# Reading an antibody interface, one edit at a time

The target is an Acb2/Tad1 hairpin domain-containing protein: MTKSNGFVQVKWQDGVVTDNGVNGVQINDVLNVALERLQELNKQYPCRENSIAITKLEEAMMWQDKRTKDRVKRGVEGTYQA

The starting antibody Fv has a heavy chain (HC) and a light chain (LC), each numbered sequentially: VH: QVQLQESGPGLVKPSETLSLTCTVSGFPVTISFMHWVRQAPGKGLEWLGVIYFDGDTDYNTPFTSRLTISVDTSKNQFSLKLSSVTAADTAVYYCARSLSLPFRHWGQGTLVTVSS VL: EIVLTQSPDFQSVTPKEKVTITCRASQSVRSYLHWYQQKPDQSPKLLIKHISTLHSGIPSRFSGSGSGTDFTLTINSLEAEDAATYYCQQSYGAPDTFGQGTKLEIK

Predicted structure:
Amino acid sequence: MTKSNGFVQVKWQDGVVTDNGVNGVQINDVLNVALERLQELNKQYPCRENSIAITKLEEAMMWQDKRTKDRVKRGVEGTYQA
Amino acid sequence: QVQLQESGPGLVKPSETLSLTCTVSGFPVTISFMHWVRQAPGKGLEWLGVIYFDGDTDYNTPFTSRLTISVDTSKNQFSLKLSSVTAADTAVYYCARSLSLPFRHWGQGTLVTVSS
Amino acid sequence: EIVLTQSPDFQSVTPKEKVTITCRASQSVRSYLHWYQQKPDQSPKLLIKHISTLHSGIPSRFSGSGSGTDFTLTINSLEAEDAATYYCQQSYGAPDTFGQGTKLEIK
Repeated sequence: MTKSNGFVQVKWQDGVVTDNGVNGVQINDVLNVALERLQELNKQYPCRENSIAITKLEEAMMWQDKRTKDRVKRGVEGTYQA
Repeated sequence: QVQLQESGPGLVKPSETLSLTCTVSGFPVTISFMHWVRQAPGKGLEWLGVIYFDGDTDYNTPFTSRLTISVDTSKNQFSLKLSSVTAADTAVYYCARSLSLPFRHWGQGTLVTVSS
Repeated sequence: EIVLTQSPDFQSVTPKEKVTITCRASQSVRSYLHWYQQKPDQSPKLLIKHISTLHSGIPSRFSGSGSGTDFTLTINSLEAEDAATYYCQQSYGAPDTFGQGTKLEIK
């Protein structure tokens, strides 16, 4: 659950997906909300600081994508295993 | 902003190697997953493979022996080589960038015809 | 390999009608299911990411739903410009795979 009107409320995935099903969000879902908002602001009011922040958010999301892909390849995504 | 452009020969002879380059602008190739996808005339989309920012690759199973995807960071390019081509490899080839896993950016595509 | 099967393969539709396209996965892809639109002689264009999130700039008449193995793309009031081929795609397991496509034509 997320409110966009001045509150930050996040329902994180509670427990592993294989035991509990999908019941919340992952880190990249939240990062994507921030990325899209920052892209909107930078389109309207371009500045160096926001451009750098956008790049850093993309890099963070990329590392999360890689972690997910590696875990799926190993057959452990959605479990407690590292 | 972000642009991807495929380039390479439009005609390749059977048994030779198909070689394509994707030139990337608007971001460094080192901060996304870079994919090749193809589409035979009148057919659907077929994922070929991906190169990750750390140099790892994953290839679709039918292509593991014939496909090489590589990156040239100094030119901000990545490339595809598909060896031993046949007429079945005739297709439009797309390069694509994924972020948060869906393919957010696509090149315009380039038709490669395999014919003697 | 995770197989995605779309239904129908082809549909002829009247403008302003509601259109549904389904995508069934051979095993769970969790939320890693995305939809693309491809018009003739154009590259695919991302419509919906992660089941139901509209990509930036996509009209609100498009929506996605589903979970696990069964997913639906809905166009709530079809416009003439929506004539295209639609693909689902999963990004959960390697290899990434696409559905076979659903072609929509306007009557």

All structures and effects on binding described here are computed predictions, not laboratory measurements.

## The heavy-chain loops against the target helix

The first step is HC L101Y, in CDR-H3, where the leucine rests against target D65 and K69. The modelled interface deteriorates, and the starting sequence remains the best design so far. The variant cannot be placed on the target with confidence, so there are no new contacts to read. A tyrosine ring may simply be too large for this spot.

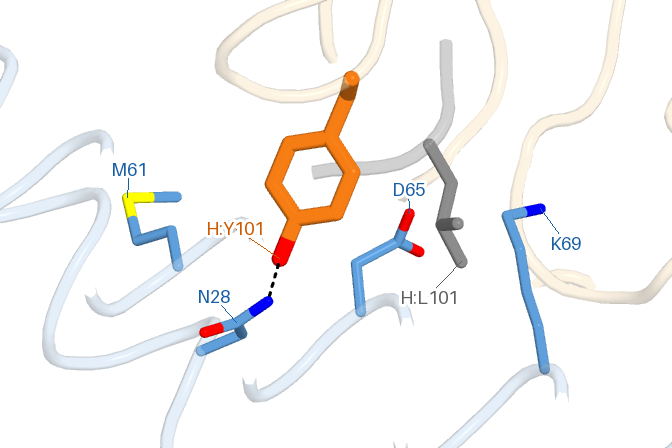
HC L101Y, with the old side chain in gray, the new one in orange and target N28, M61, D65 and K69 in blue. Here and below, any dashes link polar atoms that lie close in one sampled model; the text goes by what most predictions agree on, which may be fewer bonds.

In the same loop, HC L99V shortens a leucine that lies against target E58 and M61. The modelled interface holds steady, and the edit is not kept. Valine retains only the E58 contact. HC R104 takes over the salt bridge to E58 from HC R97, and hydrogen bonds to target N32 and D65 disappear. The loop seems able to rearrange at little net cost.

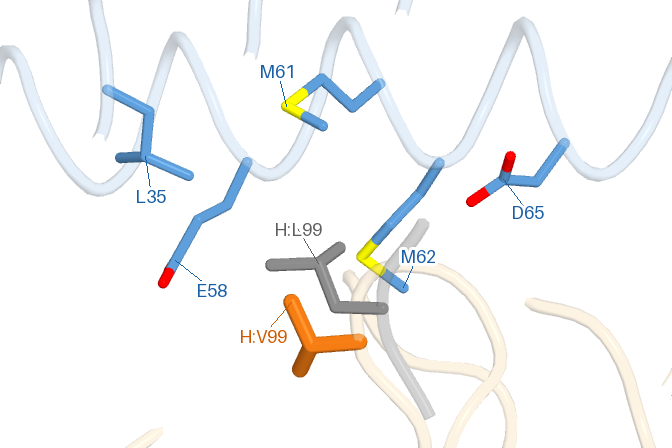
HC L99V among target L35, E58, M61, M62 and D65.

HC F33E puts an acid in CDR-H1, replacing a ring that leans on target D65 and K66. This time the modelled interface deteriorates, so phenylalanine stays. No reliable arrangement of the complex emerges. Plausibly, the edit both removes a broad nonpolar surface and brings negative charge too near D65.

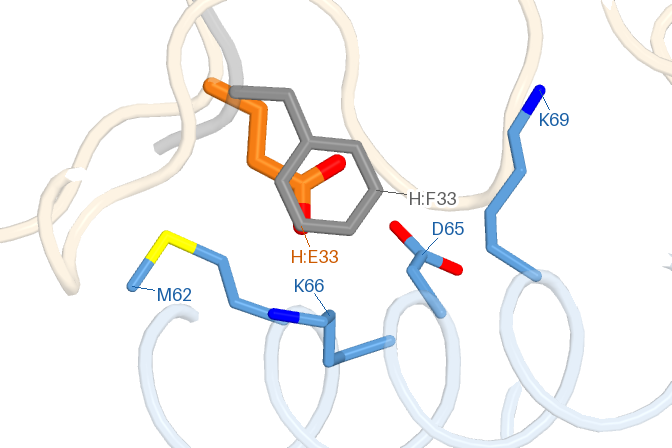
HC F33E beside target M62, D65, K66 and K69.

## Around target K66 and K69

In CDR-L3, LC S91T alters a serine whose backbone forms a hydrogen bond with target K69. There is no real change in the modelled interface, and serine is retained. Threonine makes the same bond, as one might expect of a contact that uses the main chain. Elsewhere, HC F27 gains a contact with target E58, without evident benefit.

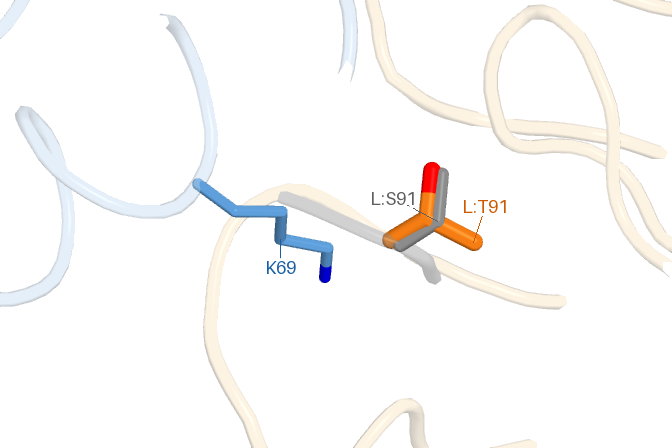
LC S91T next to target K69.

HC D54Q removes the charge from a CDR-H2 aspartate that forms a salt bridge with target K66. The modelled interface comes out about the same, and the edit is set aside. Glutamine only grazes the lysine. HC D56 also pairs with K66, which may cushion the loss.

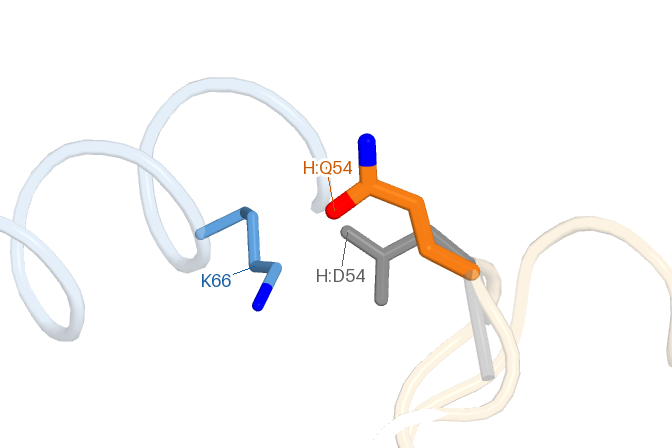
HC D54Q shown with target K66.

The next step combines HC S32N, at a CDR-H1 serine that just brushes target M62, with LC Y32P, at a CDR-L1 tyrosine lying against target T68. Together they leave the modelled interface level, and neither is kept. Asparagine brushes M62 as serine did, while proline makes no lasting contact. CDR-H3 loses some contacts with target E58, M61 and D65, but LC Y92 now reaches T68, perhaps offering some compensation.

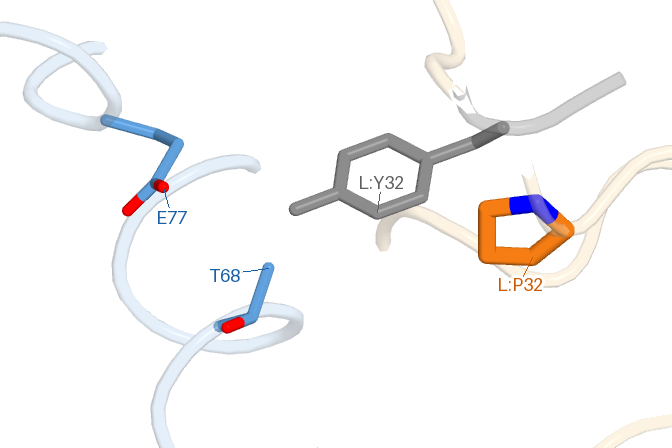
LC Y32P near target T68 and E77.

HC D56Q neutralizes the other CDR-H2 aspartate paired with target K66. The modelled interface is essentially unmoved, so the aspartate stays. The salt bridge gives way to a glancing contact, just as at HC position 54. Either acid appears dispensable while the other is present, though that says nothing about losing both.

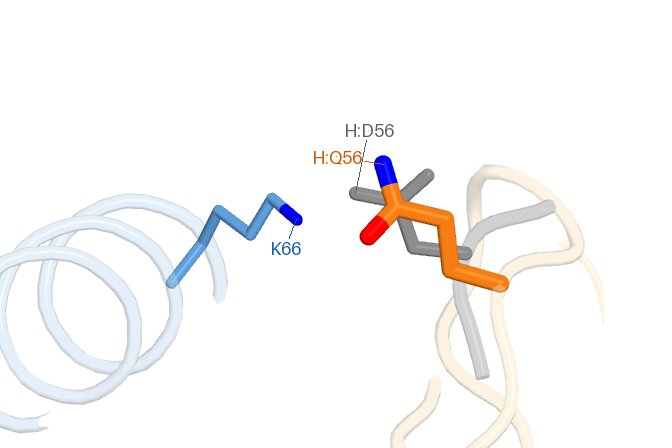
HC D56Q alongside target K66.

## CDR-L3 and the base of CDR-H3

LC G93A adds a methyl group to a glycine in faint contact with target V72. The modelled interface neither improves nor deteriorates, and glycine remains. Alanine skims target K69 and V72, probably burying too little surface to matter.

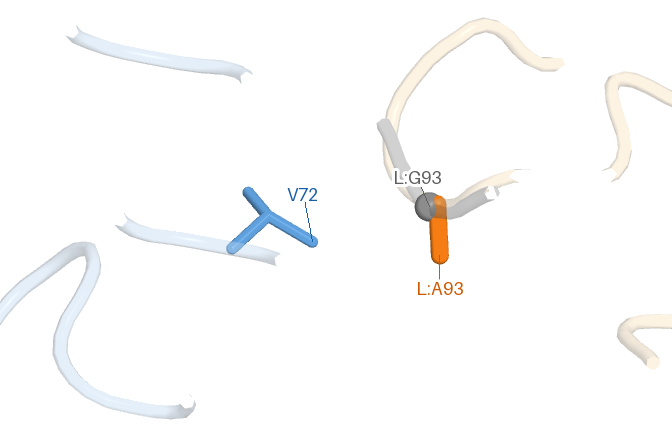
LC G93A close to target V72.

HC R104G and LC Y92F come as a pair. The arginine donates a hydrogen bond to target N32, and the tyrosine sits against target V72. On balance the modelled interface is unchanged, and the pair is not carried forward. Glycine has no stable contact, whereas phenylalanine keeps V72 and adds target E77. Other CDR-H3 contacts with target E58, M61 and D65 drop away, and HC D56 sits near the like-charged target D70. The contacts do not explain why these losses cost so little.

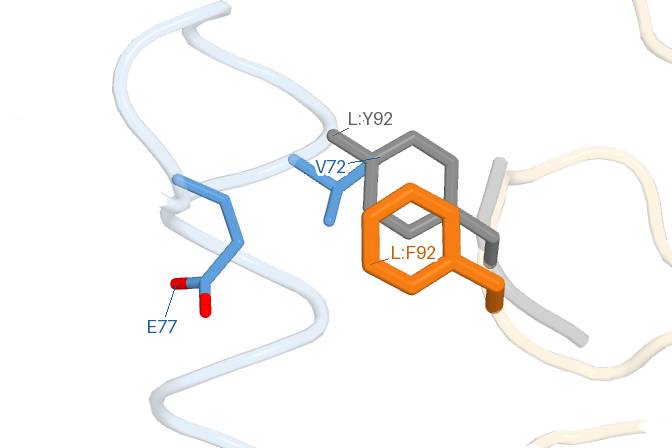
LC Y92F with target V72 and E77.

HC F103L changes a CDR-H3 residue that has no consistent contact with the target. Little happens to the modelled interface, and the starting sequence is still the best design so far. Leucine stays clear of the target too, and presumably fills the ring's place within the antibody well enough.

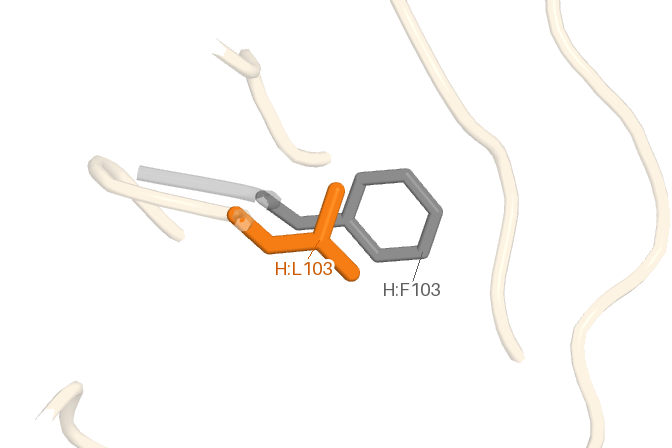
HC F103L, with no target residue near enough to draw.

## CDR-H2 and CDR-H3 along the helical face

HC F53Y and LC Y92W enlarge two aromatic residues at once. The CDR-H2 phenylalanine lies across target M62, W63 and K66, while the CDR-L3 tyrosine meets target V72. With both edits the modelled interface deteriorates, and they are discarded. The predicted placement is too uncertain to reveal contacts. Crowding is a possible cause, but it cannot be assigned to either site.

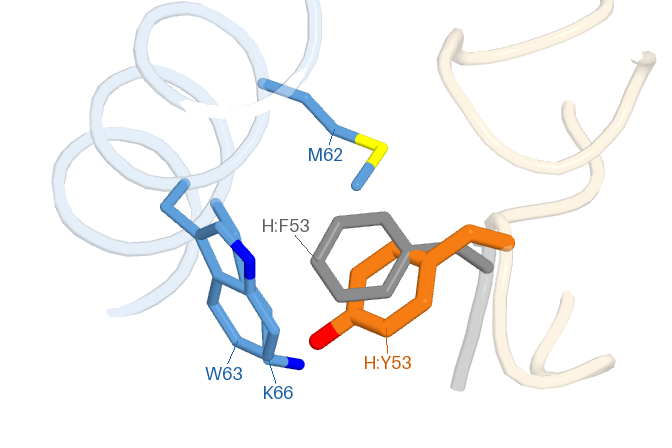
HC F53Y facing target M62, W63 and K66.

HC F53I exchanges that same ring over target M62, W63 and K66 for a branched aliphatic side chain. The modelled interface improves, making this the best design so far. Isoleucine keeps M62 and W63 but lets go of K66 in this variant, and HC R97 now also lies against M62. A more compact hydrophobic residue may fit the methionine and tryptophan better and let its neighbours settle closer.

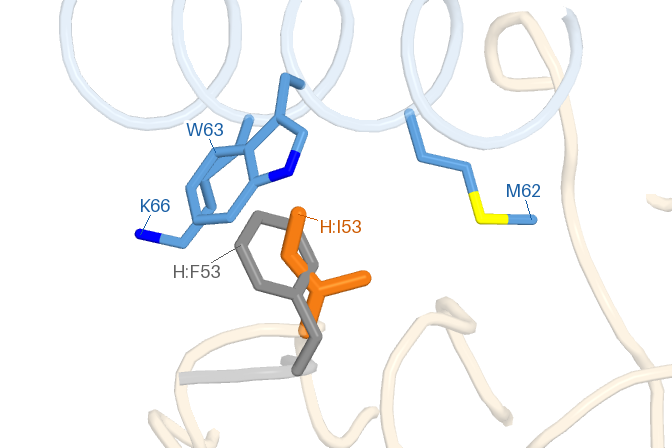
HC F53I beside target M62, W63 and K66.

On this new background comes HC L101Y again. Here the leucine contacts target D65 and K69, and its backbone forms a hydrogen bond with D65. The modelled interface deteriorates sharply, so leucine is kept. Once more the complex cannot be modelled with confidence. Seeing this on two backgrounds strengthens the inference that the site has no room for tyrosine.

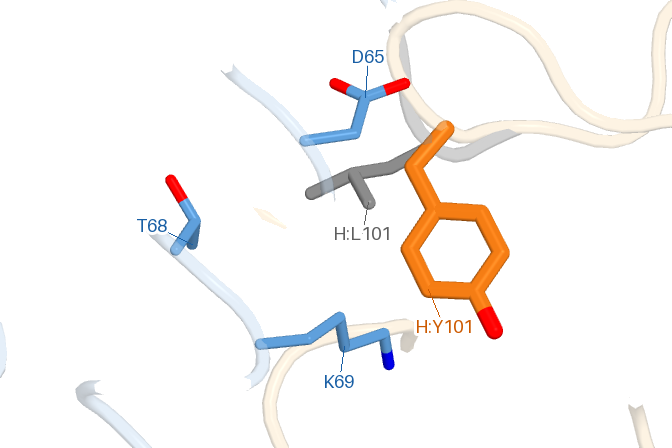
HC L101Y laid onto the earlier design's pose, with target D65, T68 and K69.

HC T57K places a positive charge in CDR-H2, at a threonine with no regular target contact. The result is an improved modelled interface, and the edit joins HC F53I in the best design so far. Lysine does not engage the target either, but nearby HC D54 now nestles against target W63 and K66. The benefit is probably indirect, perhaps through the shape or charge balance of the loop.

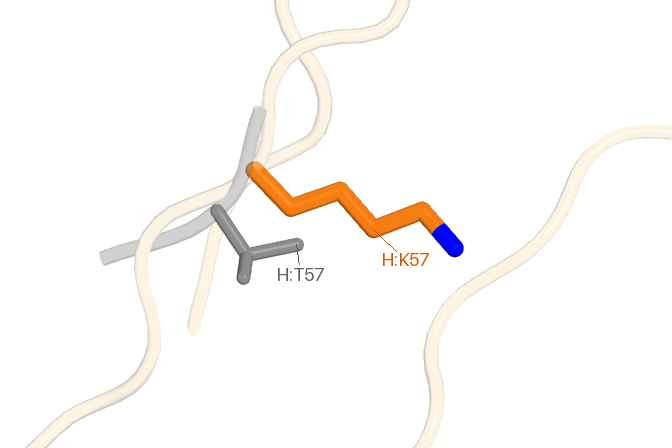
HC T57K, with no target residue within drawing distance.

HC R104A trims the CDR-H3 arginine that hydrogen-bonds to target N32. The modelled interface deteriorates by a wide margin, and arginine stays. Alanine makes no sustained contact with the target. The lost bond is unlikely to be the whole story, since glycine also lost it and was tolerated alongside LC Y92F. The difference could lie in that partner edit, the altered CDR-H2 or glycine's flexibility.

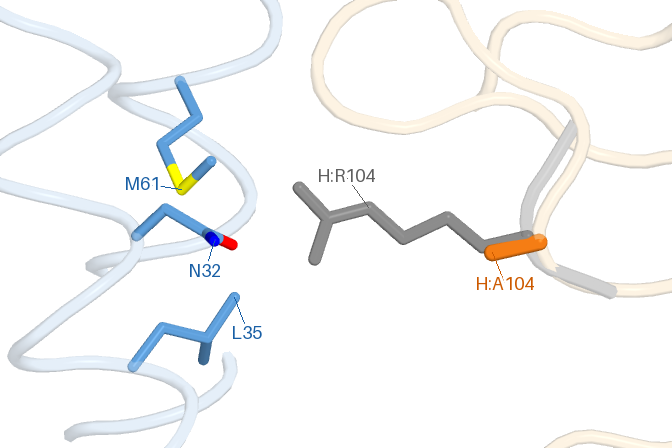
HC R104A near target N32, L35 and M61.

HC Y52E swaps a CDR-H2 ring resting on target K66 and K69 for an acid. The modelled interface stays much as it was, and the edit is not adopted. Glutamate forms a salt bridge with K66, and HC D56 is no longer close to the like-charged target D70. However, HC D58 loses its salt bridge with target K73, so gains and losses may roughly cancel.

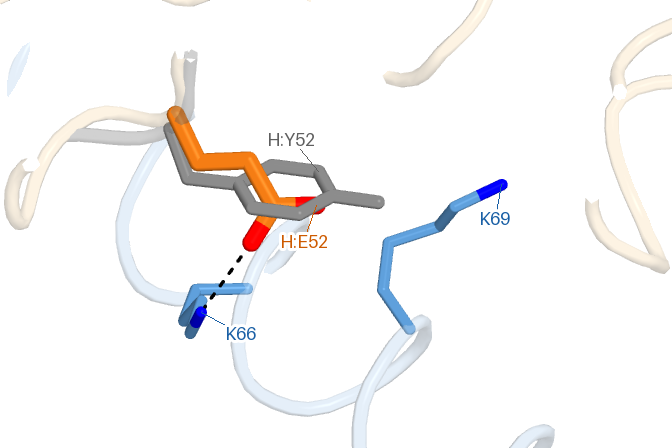
HC Y52E with target K66 and K69.

HC S100D arrives together with LC S31T. The CDR-H3 serine bonds through its backbone to target D65, while the CDR-L1 serine has no persistent contact. The modelled interface improves, and both edits enter the best design so far. Aspartate preserves the backbone bond, adds a hydrogen bond to target N28 and fits against N28 and target M61. Threonine only brushes target V22. The new contacts seem to outweigh the aspartate's closeness to the negative target D29 and D65, although neither edit is tested alone.

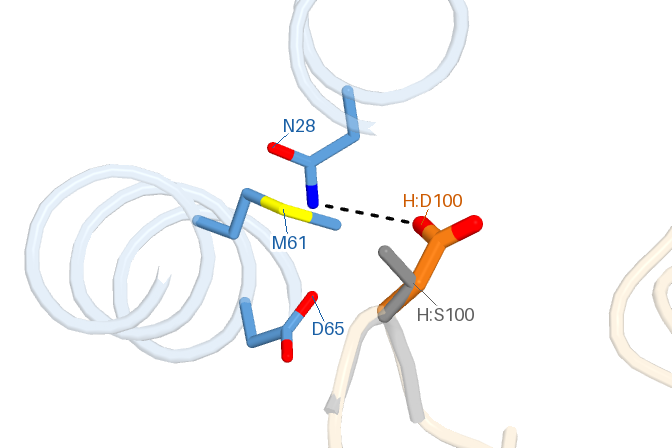
HC S100D among target N28, M61 and D65.

In CDR-H2, HC Y52F removes the hydroxyl from the ring on target K66 and K69, while HC D56W replaces an acid paired with K66. A steep deterioration of the modelled interface follows, and both are dropped. Phenylalanine now meets target M62, W63 and K66, and tryptophan lies against K66 without a salt bridge. HC I53 loses M62, and HC P28 and I31 lose target T55. The new rings may shift how both loops sit, but their separate effects are unknown.

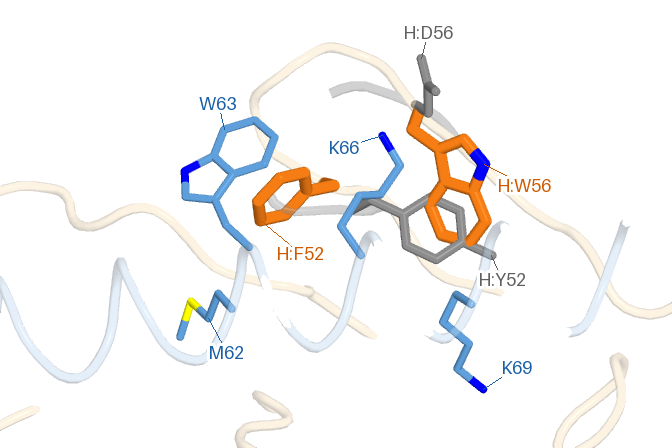
HC Y52F and HC D56W with target M62, W63, K66 and K69.

## The interface as a whole

The best design overall carries HC F53I, HC T57K, HC S100D and LC S31T: VH: QVQLQESGPGLVKPSETLSLTCTVSGFPVTISFMHWVRQAPGKGLEWLGVIYIDGDKDYNTPFTSRLTISVDTSKNQFSLKLSSVTAADTAVYYCARSLDLPFRHWGQGTLVTVSS VL: EIVLTQSPDFQSVTPKEKVTITCRASQSVRTYLHWYQQKPDQSPKLLIKHISTLHSGIPSRFSGSGSGTDFTLTINSLEAEDAATYYCQQSYGAPDTFGQGTKLEIK

Its modelled interface improves greatly on that of the starting design, and it is predicted with moderate confidence.

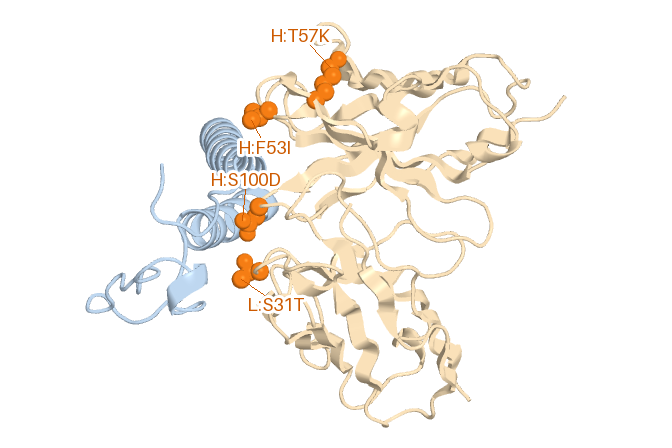
The whole complex, with the target in pale blue, the binder in pale orange and side chains that differ from the start as orange spheres.

The predictions favor a binder that lays nonpolar side chains along the target's helical stretch from T55 to K73. HC P28 and I31 cover target T55, while HC F33, I53 and L99 gather around target M62, with HC I53 also reaching target W63 and K66. HC L101 rests on target D65 and K69, and LC Y32 and Y92 meet target T68 and V72. Fit seems to count for more than size: isoleucine is preferred to phenylalanine at HC 53, and leucine to tyrosine at HC 101.

Around this core, the favored design answers the target's charges. HC D54 and D56 pair with target K66, HC D58 with target K73, LC D96 with target K69, and HC R97 with target E58, though several of these bridges can be lost at little predicted cost. HC D100, favored together with LC T31, hydrogen-bonds to target N28, and HC R104 to target N32. Lysine at HC 57 helps without a direct contact.

The predictions argue against glutamate at HC 33, tyrosine at HC 101 and alanine at HC 104. They also disfavor the bulkier aromatic combinations, HC F53Y with LC Y92W and HC Y52F with HC D56W. What they favor is snug hydrophobic packing around target M62 and W63, bordered by acids for the target's lysines and hydrogen-bond partners for its asparagines.